The surface this binder covers, on a phage gp6-like head-tail connector protein from Alphaproteobacteria, is built from two helices and the loops beside them. Proteins of this family help join the phage head to its tail. One helix offers a stripe of greasy and polar side chains that ends in an acidic residue. The end of the second helix leads into a loop carrying charged residues, a proline and a phenylalanine. The structures are modelled, and the direction of every binding change is a computational prediction that no measurement has confirmed.

Target sequence: MPLVSLETLKFRGKIDYTEAQLAVLLADAEAIVIDYLKRPDHGWTESTVPGEVRAAIVRVAVLMLDQTTSDKPVQFLDEGVVALLERHRDPALR

Starting binder, a 92-residue minibinder: SSELRRYIRRLIRRSRNTVRAYNAFLRAAERGEVKLSEDDYRRLARAKRRLKYVIDRTADSPDEEIRRLARELRDIRFDLVVVIARYAAQLQ

A model of the two together, with the target as the first chain:
């Protein structure tokens, strides 16, 4: 079950994408954040996900939608997002 | 117009092959079998821009078949958006 609703993303993205396409981007954004946290078995739902984790997923999805014409790789997990996620990262991975 | 339709069909085939190849490459990179390069990222980004260029010039064509092909290009371009995002994530 997705941790972030499509409606959250629709107000941040361009109208050129279908709901199915937005769902793919959301799933990928969630996977990036959860993989960074090292919490594949987090047990969260849309209603229980920490606000910082939800915000990070939205941020990554927006960056995917807003990819520029730049040839430089997009940095999805910028310094601010990483700071928000640190308290939720599995401490065993330090 | 006939030449344009053949060009777009060729572009569709090449772009699908690119998506398939880089999805396979990403899986191999996850297994540690290859290393991702920024040169490949740049190639993918250029491919995405080329598709947009063609889509923008064909989406409103009076030719119904060209409009259909442009919609197919748009779907493939989305597949490239996903591949590029996954590529950037693995480079980090």
């Amino acid at each position: 079950m997705p941790l972030v609703s499509l409606e959250t993303l629709k107000f941040r993205g361009k109208i050129d994408y279908t709901e199915a396409q937005l769902a793919v981007l959301l799933a990928d954004a969630e996977a990036i954040v959860i993989d960074y946290l090292k919490r594949p078995d987090h047990g969260w739902t849309e209603s229980t996900v920490p606000g910082e984790v939800r915000a990070a997923i939205v941020r990554v999805a927006v960056l995917m939608l807003d990819q520029t014409t730049s040839d430089k790789p997009v940095q999805f997990l910028d310094e601010g997002v990483v700071a928000l996620l640190e308290r939720h990262r599995d401490p065993a991975l330090r | 117009s006939s030449e344009l339709r053949r060009y777009i069909r060729r572009l569709i085939r090449r772009s699908r092959n690119t998506v398939r190849a880089y999805n396979a490459f990403l899986r191999a990179a996850e297994r540690g079998e290859v290393k991702l390069s920024e040169d490949d990222y740049r190639r993918l980004a250029r491919a995405k821009r080329r598709l947009k260029y063609v889509i923008d010039r064909t989406a409103d064509s009076p030719d119904e078949e060209i409009r259909r092909l442009a919609r197919e290009l748009r779907d493939i371009r989305f597949d490239l958006v996903v591949v590029i995002a996954r590529y950037a994530a693995q480079l980090q």

On the target, the first helix contributes Q21, V24, L25, D28 and I32, with D16 and Y17 in the loop before it. The second contributes M64, Q67 and T68, and the loop that follows runs through S70, D71, K72, P73, V74, Q75 and F76.

The binder meets this surface with its second and third helices. In the starting model, F78 on helix 3 lies against target Y17, Q21, V24 and L25, while R86 forms a salt bridge with target D28. Further along, A85, A88, A89 and L91 line the M64, P73 and F76 region, and Q92 hydrogen-bonds to the backbone of V74. From helix 2, E38, Y41, R42 and R49 reach the target's loop around T69 to P73. This starting design is the first incumbent.

## Variant 1: F78Q

The replacement puts glutamine where binder F78 sits on helix 3. The phenylalanine ring rests on target Y17, Q21, V24 and L25, a largely hydrophobic patch. The variant underperforms the incumbent in silico, so the starting design stays. The model gives no trustworthy placement for the complex, so new contacts can't be read from it. A likely reason is that a polar amide is a poor substitute for an aromatic ring beside V24 and L25.

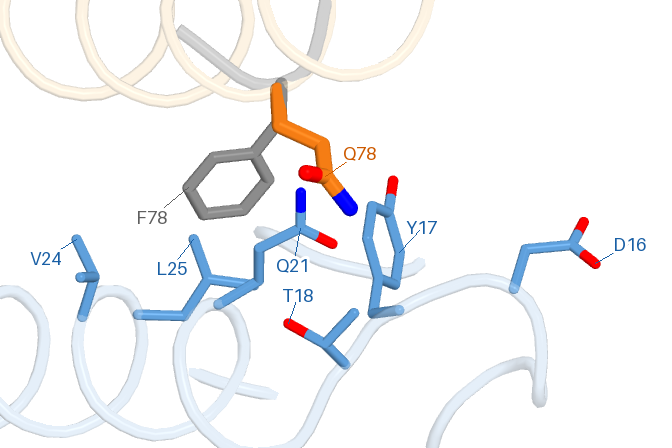
F78Q in close-up, laid onto the earlier design's pose, with the old side chain gray, the new one orange and target residues D16, Y17, T18, Q21, V24 and L25 blue. In every panel, a dashed line is a polar contact in that particular model; the text follows the consensus of the predictions, so the two can differ.

## Variant 2: V81T

V81, one turn further along helix 3, only brushes target Y17, L25, M64 and Q67. Threonine is close to valine in size but carries a hydroxyl. In silico the variant performs about level with the incumbent, which is retained. T81 gains a hydrogen bond to Q67 through its own backbone, not its side chain, and neighboring V82 now rests on V24. The modest effect probably reflects how similar the two side chains are in size.

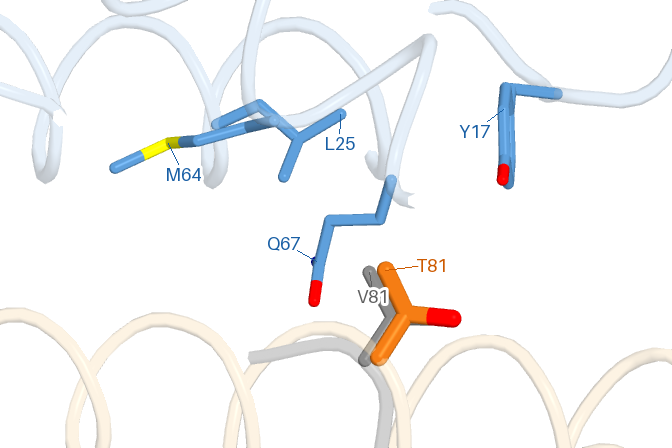
V81T in close-up, with target residues Y17, L25, M64 and Q67.

## Variant 3: A45S

A45 lies on helix 2, facing the target's loop but making no steady contact with it. Serine adds a single hydroxyl. The variant neither outperforms nor underperforms the incumbent to any clear degree in silico, and the starting design remains in place. S45 makes only faint contact with target S70 and D71, perhaps because so small a side chain adds little reach.

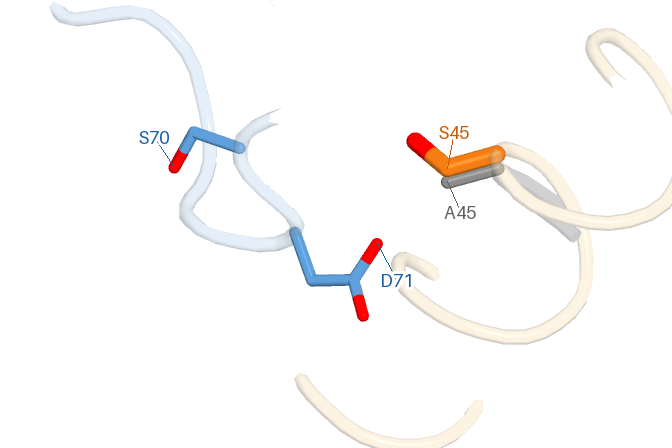
A45S in close-up, with target residues S70 and D71.

## Variant 4: I84M

On helix 3, I84 touches target Q67 lightly. Methionine keeps the position hydrophobic while making it longer and more flexible. Performance in silico is roughly unchanged, and the incumbent is kept. M84 still touches Q67 only lightly. Elsewhere, Y41 gains a hydrogen bond to Q67 and Q92 gains one to the backbone of F76, yet these additions bring no clear predicted benefit, and the contacts don't say why.

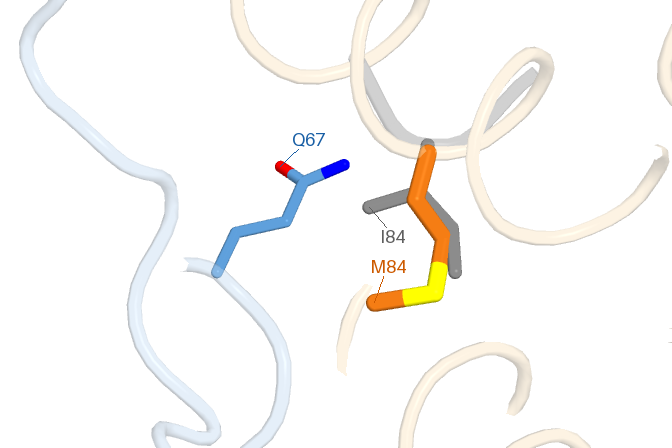
I84M in close-up, with target residue Q67.

## Variant 5: A89L

A89, near the end of helix 3, sits against the ring of target F76. Leucine is considerably larger and still hydrophobic. The variant comes out about even with the incumbent in silico, so nothing is carried forward. L89 leaves F76 and settles against I32 instead, while binder D75 gains a hydrogen bond to Q21. One hydrophobic contact seems to have been traded for another, which may be why the balance hardly moves.

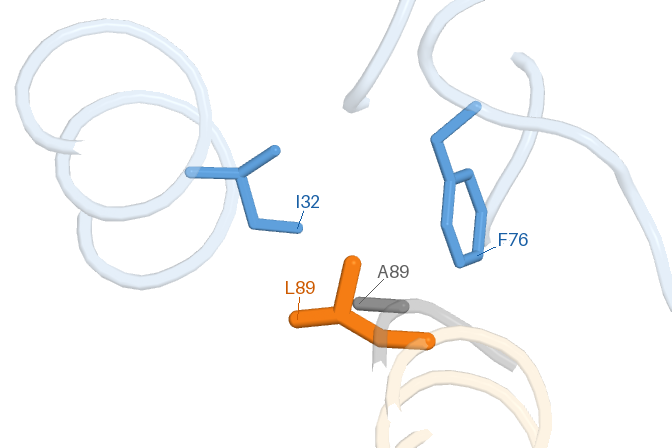
A89L in close-up, with target residues I32 and F76.

## Variant 6: F78T

This replacement returns to F78, whose ring still covers target Y17, Q21, V24 and L25 in the incumbent. Threonine is much smaller than phenylalanine and partly polar. The variant underperforms in silico, and the starting design stays the incumbent. As with glutamine, the complex has no dependable modelled placement. Both replacements remove the aromatic ring and add polarity, so the likely common cause is lost hydrophobic contact.

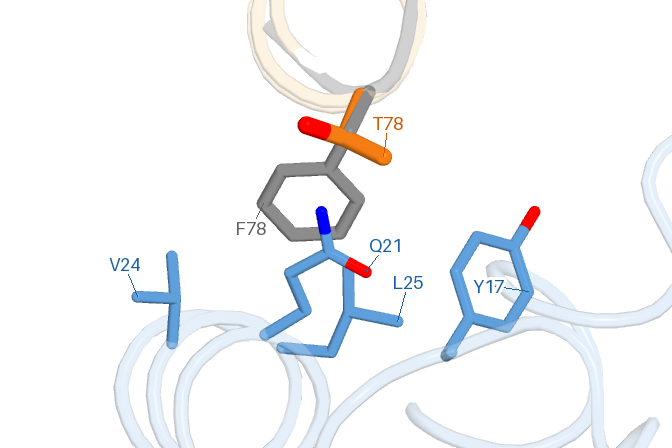
F78T in close-up, laid onto the earlier design's pose, with target residues Y17, Q21, V24 and L25.

## Variant 7: R49T

R49 on helix 2 reaches target T69, lying against it and hydrogen-bonding to its backbone. Threonine is shorter and uncharged. Even so, the variant roughly matches the incumbent in silico, and the incumbent does not change. T49 has no steady contact with the target. The arginine's contact with T69 therefore appears to contribute little to predicted binding in this design, though the model doesn't show what offsets its loss.

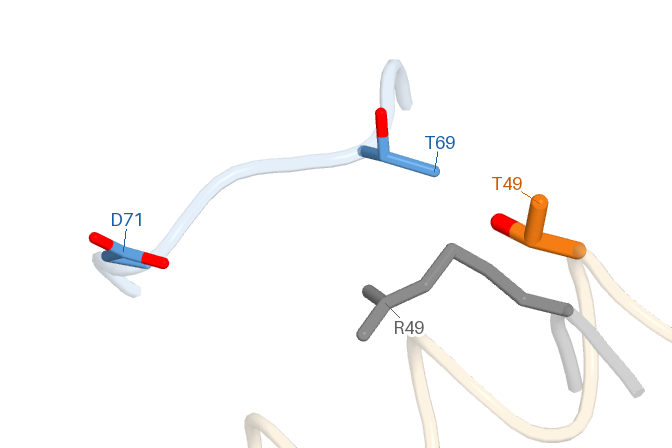
R49T in close-up, with target residues T69 and D71.

## Variant 8: D75P

D75 is on helix 3, at the edge of the interface, where it just reaches target Q21. Proline removes the charge and is generally a poor fit within a helix. The prediction puts this variant level with the incumbent, which is kept. P75 makes no steady contact with the target. Since D75 had little contact to lose, a small effect on binding is plausible, but this result says nothing about whether the helix itself tolerates proline.

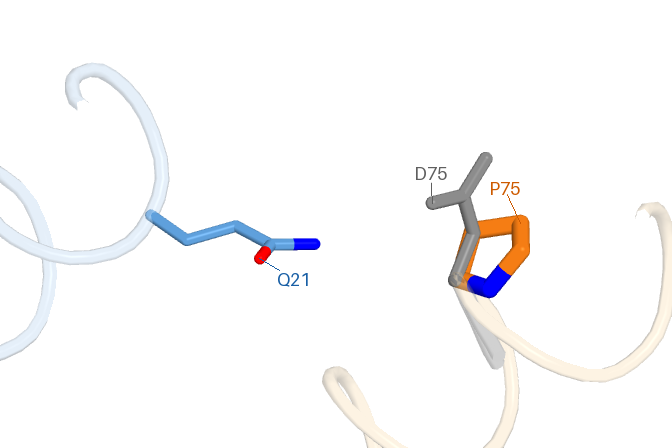
D75P in close-up, with target residue Q21.

## Variant 9: K48H/V82M

Two replacements arrive together. On helix 2, K48 grazes target Q67 and T68, and histidine takes its place. On helix 3, V82 lies loosely near V24, L25 and D28, and methionine takes its place. The pair outperforms the incumbent in silico and becomes the new incumbent.

H48 touches Q67 and T68 as lightly as the lysine did, while M82 rests firmly on L25 and D28. D75 also gains a hydrogen bond to Q21, although E38 loses its contact with P73 and F78 its contact with L25. Methionine's longer hydrophobic side chain may account for the gain, but neither replacement is tested alone, so the credit can't be divided.

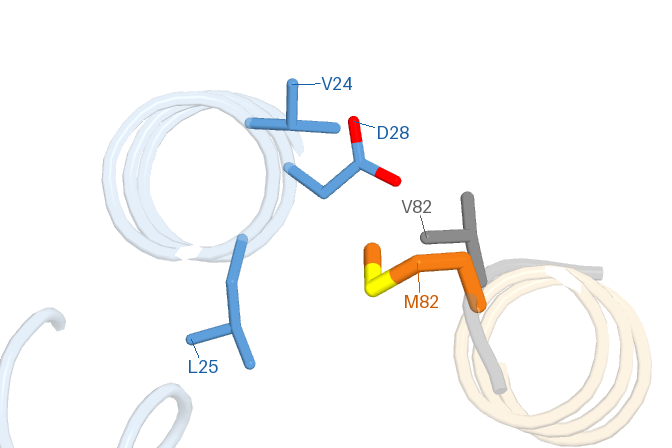
V82M in close-up, with target residues V24, L25 and D28.

## Variant 10: A85N

A85 on helix 3 sits against target M64 and F76. Asparagine is larger and brings a polar amide to the same spot. This variant outperforms the incumbent in silico, so A85N is carried forward along with K48H and V82M. N85 keeps the contacts with M64 and F76, while neighboring I84 loses its contact with Q67. Those changes don't explain the improvement.

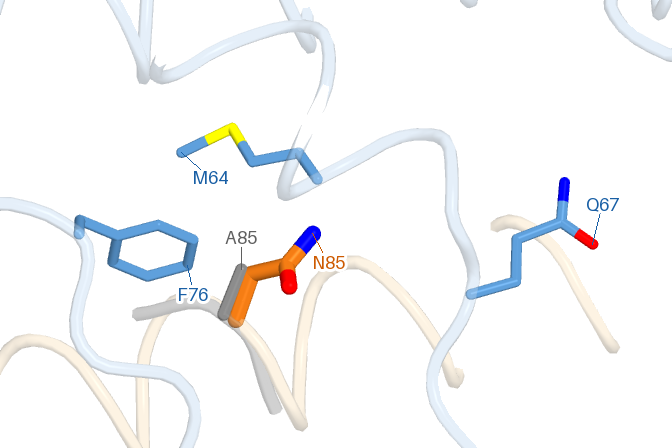
A85N in close-up, with target residues M64, Q67 and F76.

## Variant 11: K52N

K52 lies further along helix 2 and has no steady contact with the target. Asparagine shortens the side chain and removes its positive charge. The variant is nearly indistinguishable from the incumbent in silico, and the incumbent stands. N52 has no steady contact either, which fits a position that takes little part in the interface.

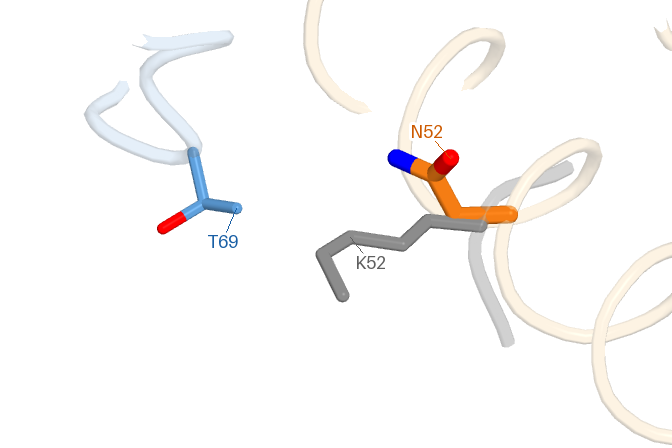
K52N in close-up, with target residue T69.

## Variant 12: A88H

A88 on helix 3 is a small residue resting against target P73. Histidine puts an aromatic, polar ring there. The variant underperforms by a wide margin in silico, and the incumbent is retained.

The contact list, however, grows. H88 hydrogen-bonds to Q67 and to the backbone of V74, and it lies against P73, V74 and F76. Y41 and N85 gain hydrogen bonds too, while A89 loses F76. More contacts evidently don't guarantee a better prediction, and the extra bulk may be costly in a place that alanine fills neatly.

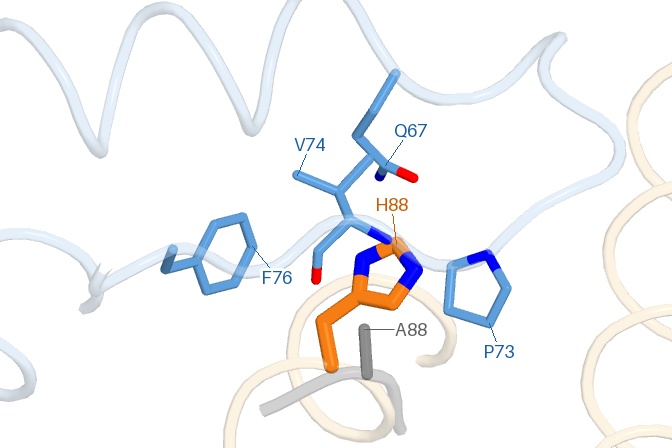
A88H in close-up, with target residues Q67, P73, V74 and F76.

## Variant 13: A45K/A88W

Here A45, which lightly touches target T69, S70 and D71, becomes lysine, and A88, still against P73, becomes tryptophan. This pair also underperforms the incumbent by a large margin in silico and is dropped.

K45 hydrogen-bonds to the backbone of Q67 and S70. W88 spreads over Q67, P73, V74 and F76 and hydrogen-bonds to the backbone of V74, while Y41 loses its contacts with D71, K72 and P73. Bulk at position 88 is again a plausible cause, in line with the histidine result, but the lysine's share remains unknown.

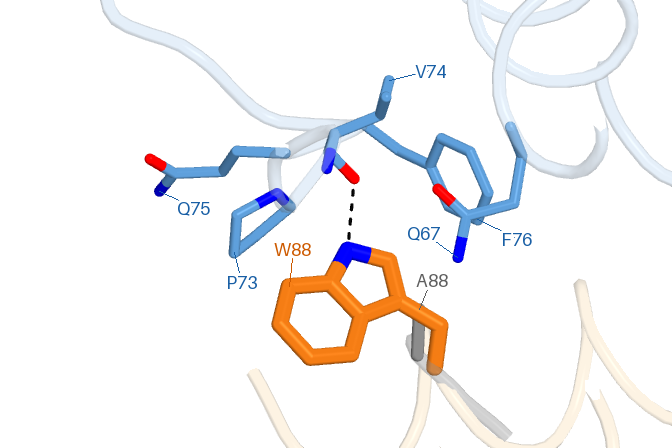
A88W in close-up, with target residues Q67, P73, V74, Q75 and F76.

## Variant 14: A45I

A45 is replaced again, this time alone and by isoleucine, a larger and purely hydrophobic residue. The alanine makes only light contact with target T69, S70 and D71. In silico the variant outperforms the incumbent and takes its place. I45 now rests on T68, and Y41 gains contact with Q67, including hydrogen bonds to its side chain and backbone. In exchange, R42 loses D71 and R49 loses T69. The likely benefit is the added hydrophobic reach toward T68.

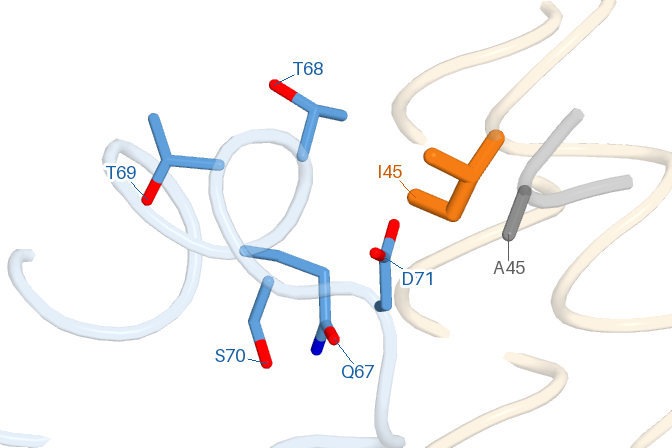
A45I in close-up, with target residues Q67, T68, T69, S70 and D71.

## Variant 15: R86N

R86 on helix 3 forms a salt bridge with target D28. Asparagine is shorter and has no charge. The variant falls far below the incumbent in silico, so R86 remains. N86 comes only loosely near D28. Losing the attraction between opposite charges is the simplest explanation.

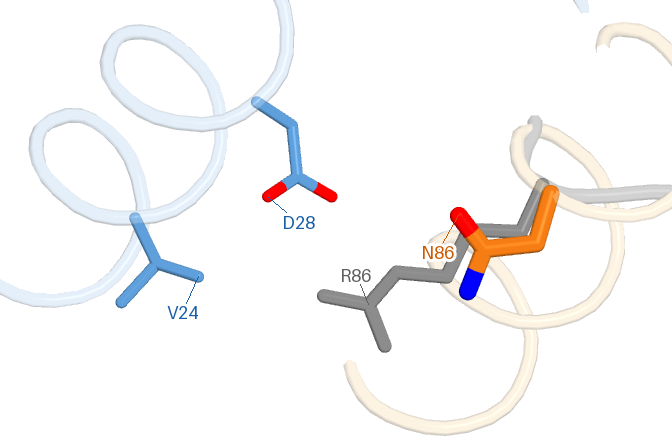
R86N in close-up, with target residues V24 and D28.

## Variant 16: I45V

The last replacement trims I45, which rests on target T68, to valine, a slightly smaller hydrophobic residue. The variant underperforms the incumbent in silico, and isoleucine stays. V45 no longer settles on T68 and only skims S70 and D71. Y41 also loses its contact with Q67 and its hydrogen bonds to the backbone of Q67 and S70. Valine is probably too short to fill the space that isoleucine fills.

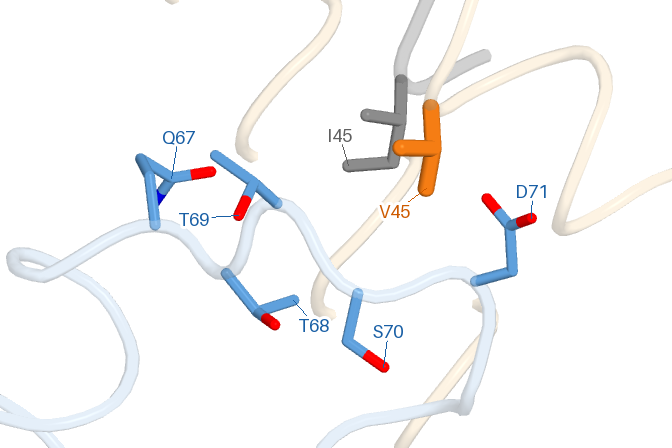
I45V in close-up, with target residues Q67, T68, T69, S70 and D71.

## The best design

The overall best is the incumbent left after the last variant: the starting design with A45I/K48H/V82M/A85N. It outperforms the start by a wide margin in silico, and its modelled interface is confident.

Final binder: SSELRRYIRRLIRRSRNTVRAYNAFLRAAERGEVKLSEDDYRRLIRAHRRLKYVIDRTADSPDEEIRRLARELRDIRFDLVMVINRYAAQLQ

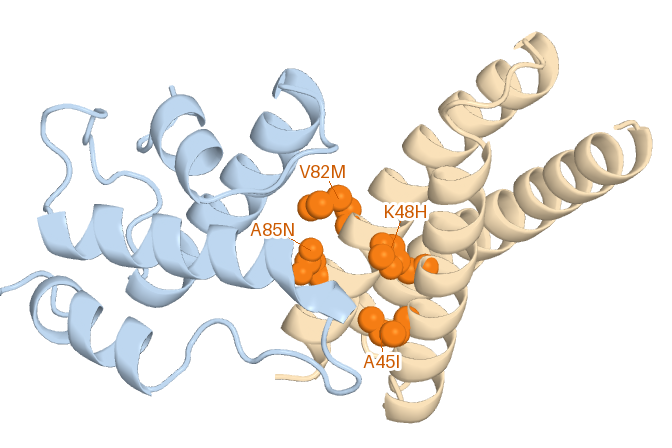
The whole final complex, with the target pale blue, the binder pale orange and the side chains that differ from the start shown as orange spheres.

## What this target wants from a binder

The predictions favor a binder that matches each part of this surface with its own chemistry. Beside target Y17, Q21 and V24, position 78 should keep its aromatic ring, since both polar replacements underperform. Other hydrophobic residues are untested there. Opposite D28, position 86 calls for a positive charge that can reach it.

Near T68, position 45 favors isoleucine. Serine brings no clear change in the starting design, and valine falls short in the later one. Methionine at 82 suits the L25 and D28 area, but its gain is shared with histidine at 48. Asparagine at 85 is favored over alanine. In the final model it hydrogen-bonds to Q67 and to the backbone of M64, which may help.

Position 88, against P73, should stay small. Histidine alone is strongly disfavored, and tryptophan fares just as badly, though in company with lysine at 45. Both form extra contacts, so a longer contact list is not a safe guide.

Positions 49, 52, 75, 81, 84 and 89 tolerate the single replacements tried, mostly in the starting design. That freedom may not carry over: in the final model, R49 forms a salt bridge with D71. Y41, L91 and Q92 also touch the target's loop, but they are never varied, so their importance remains an open question.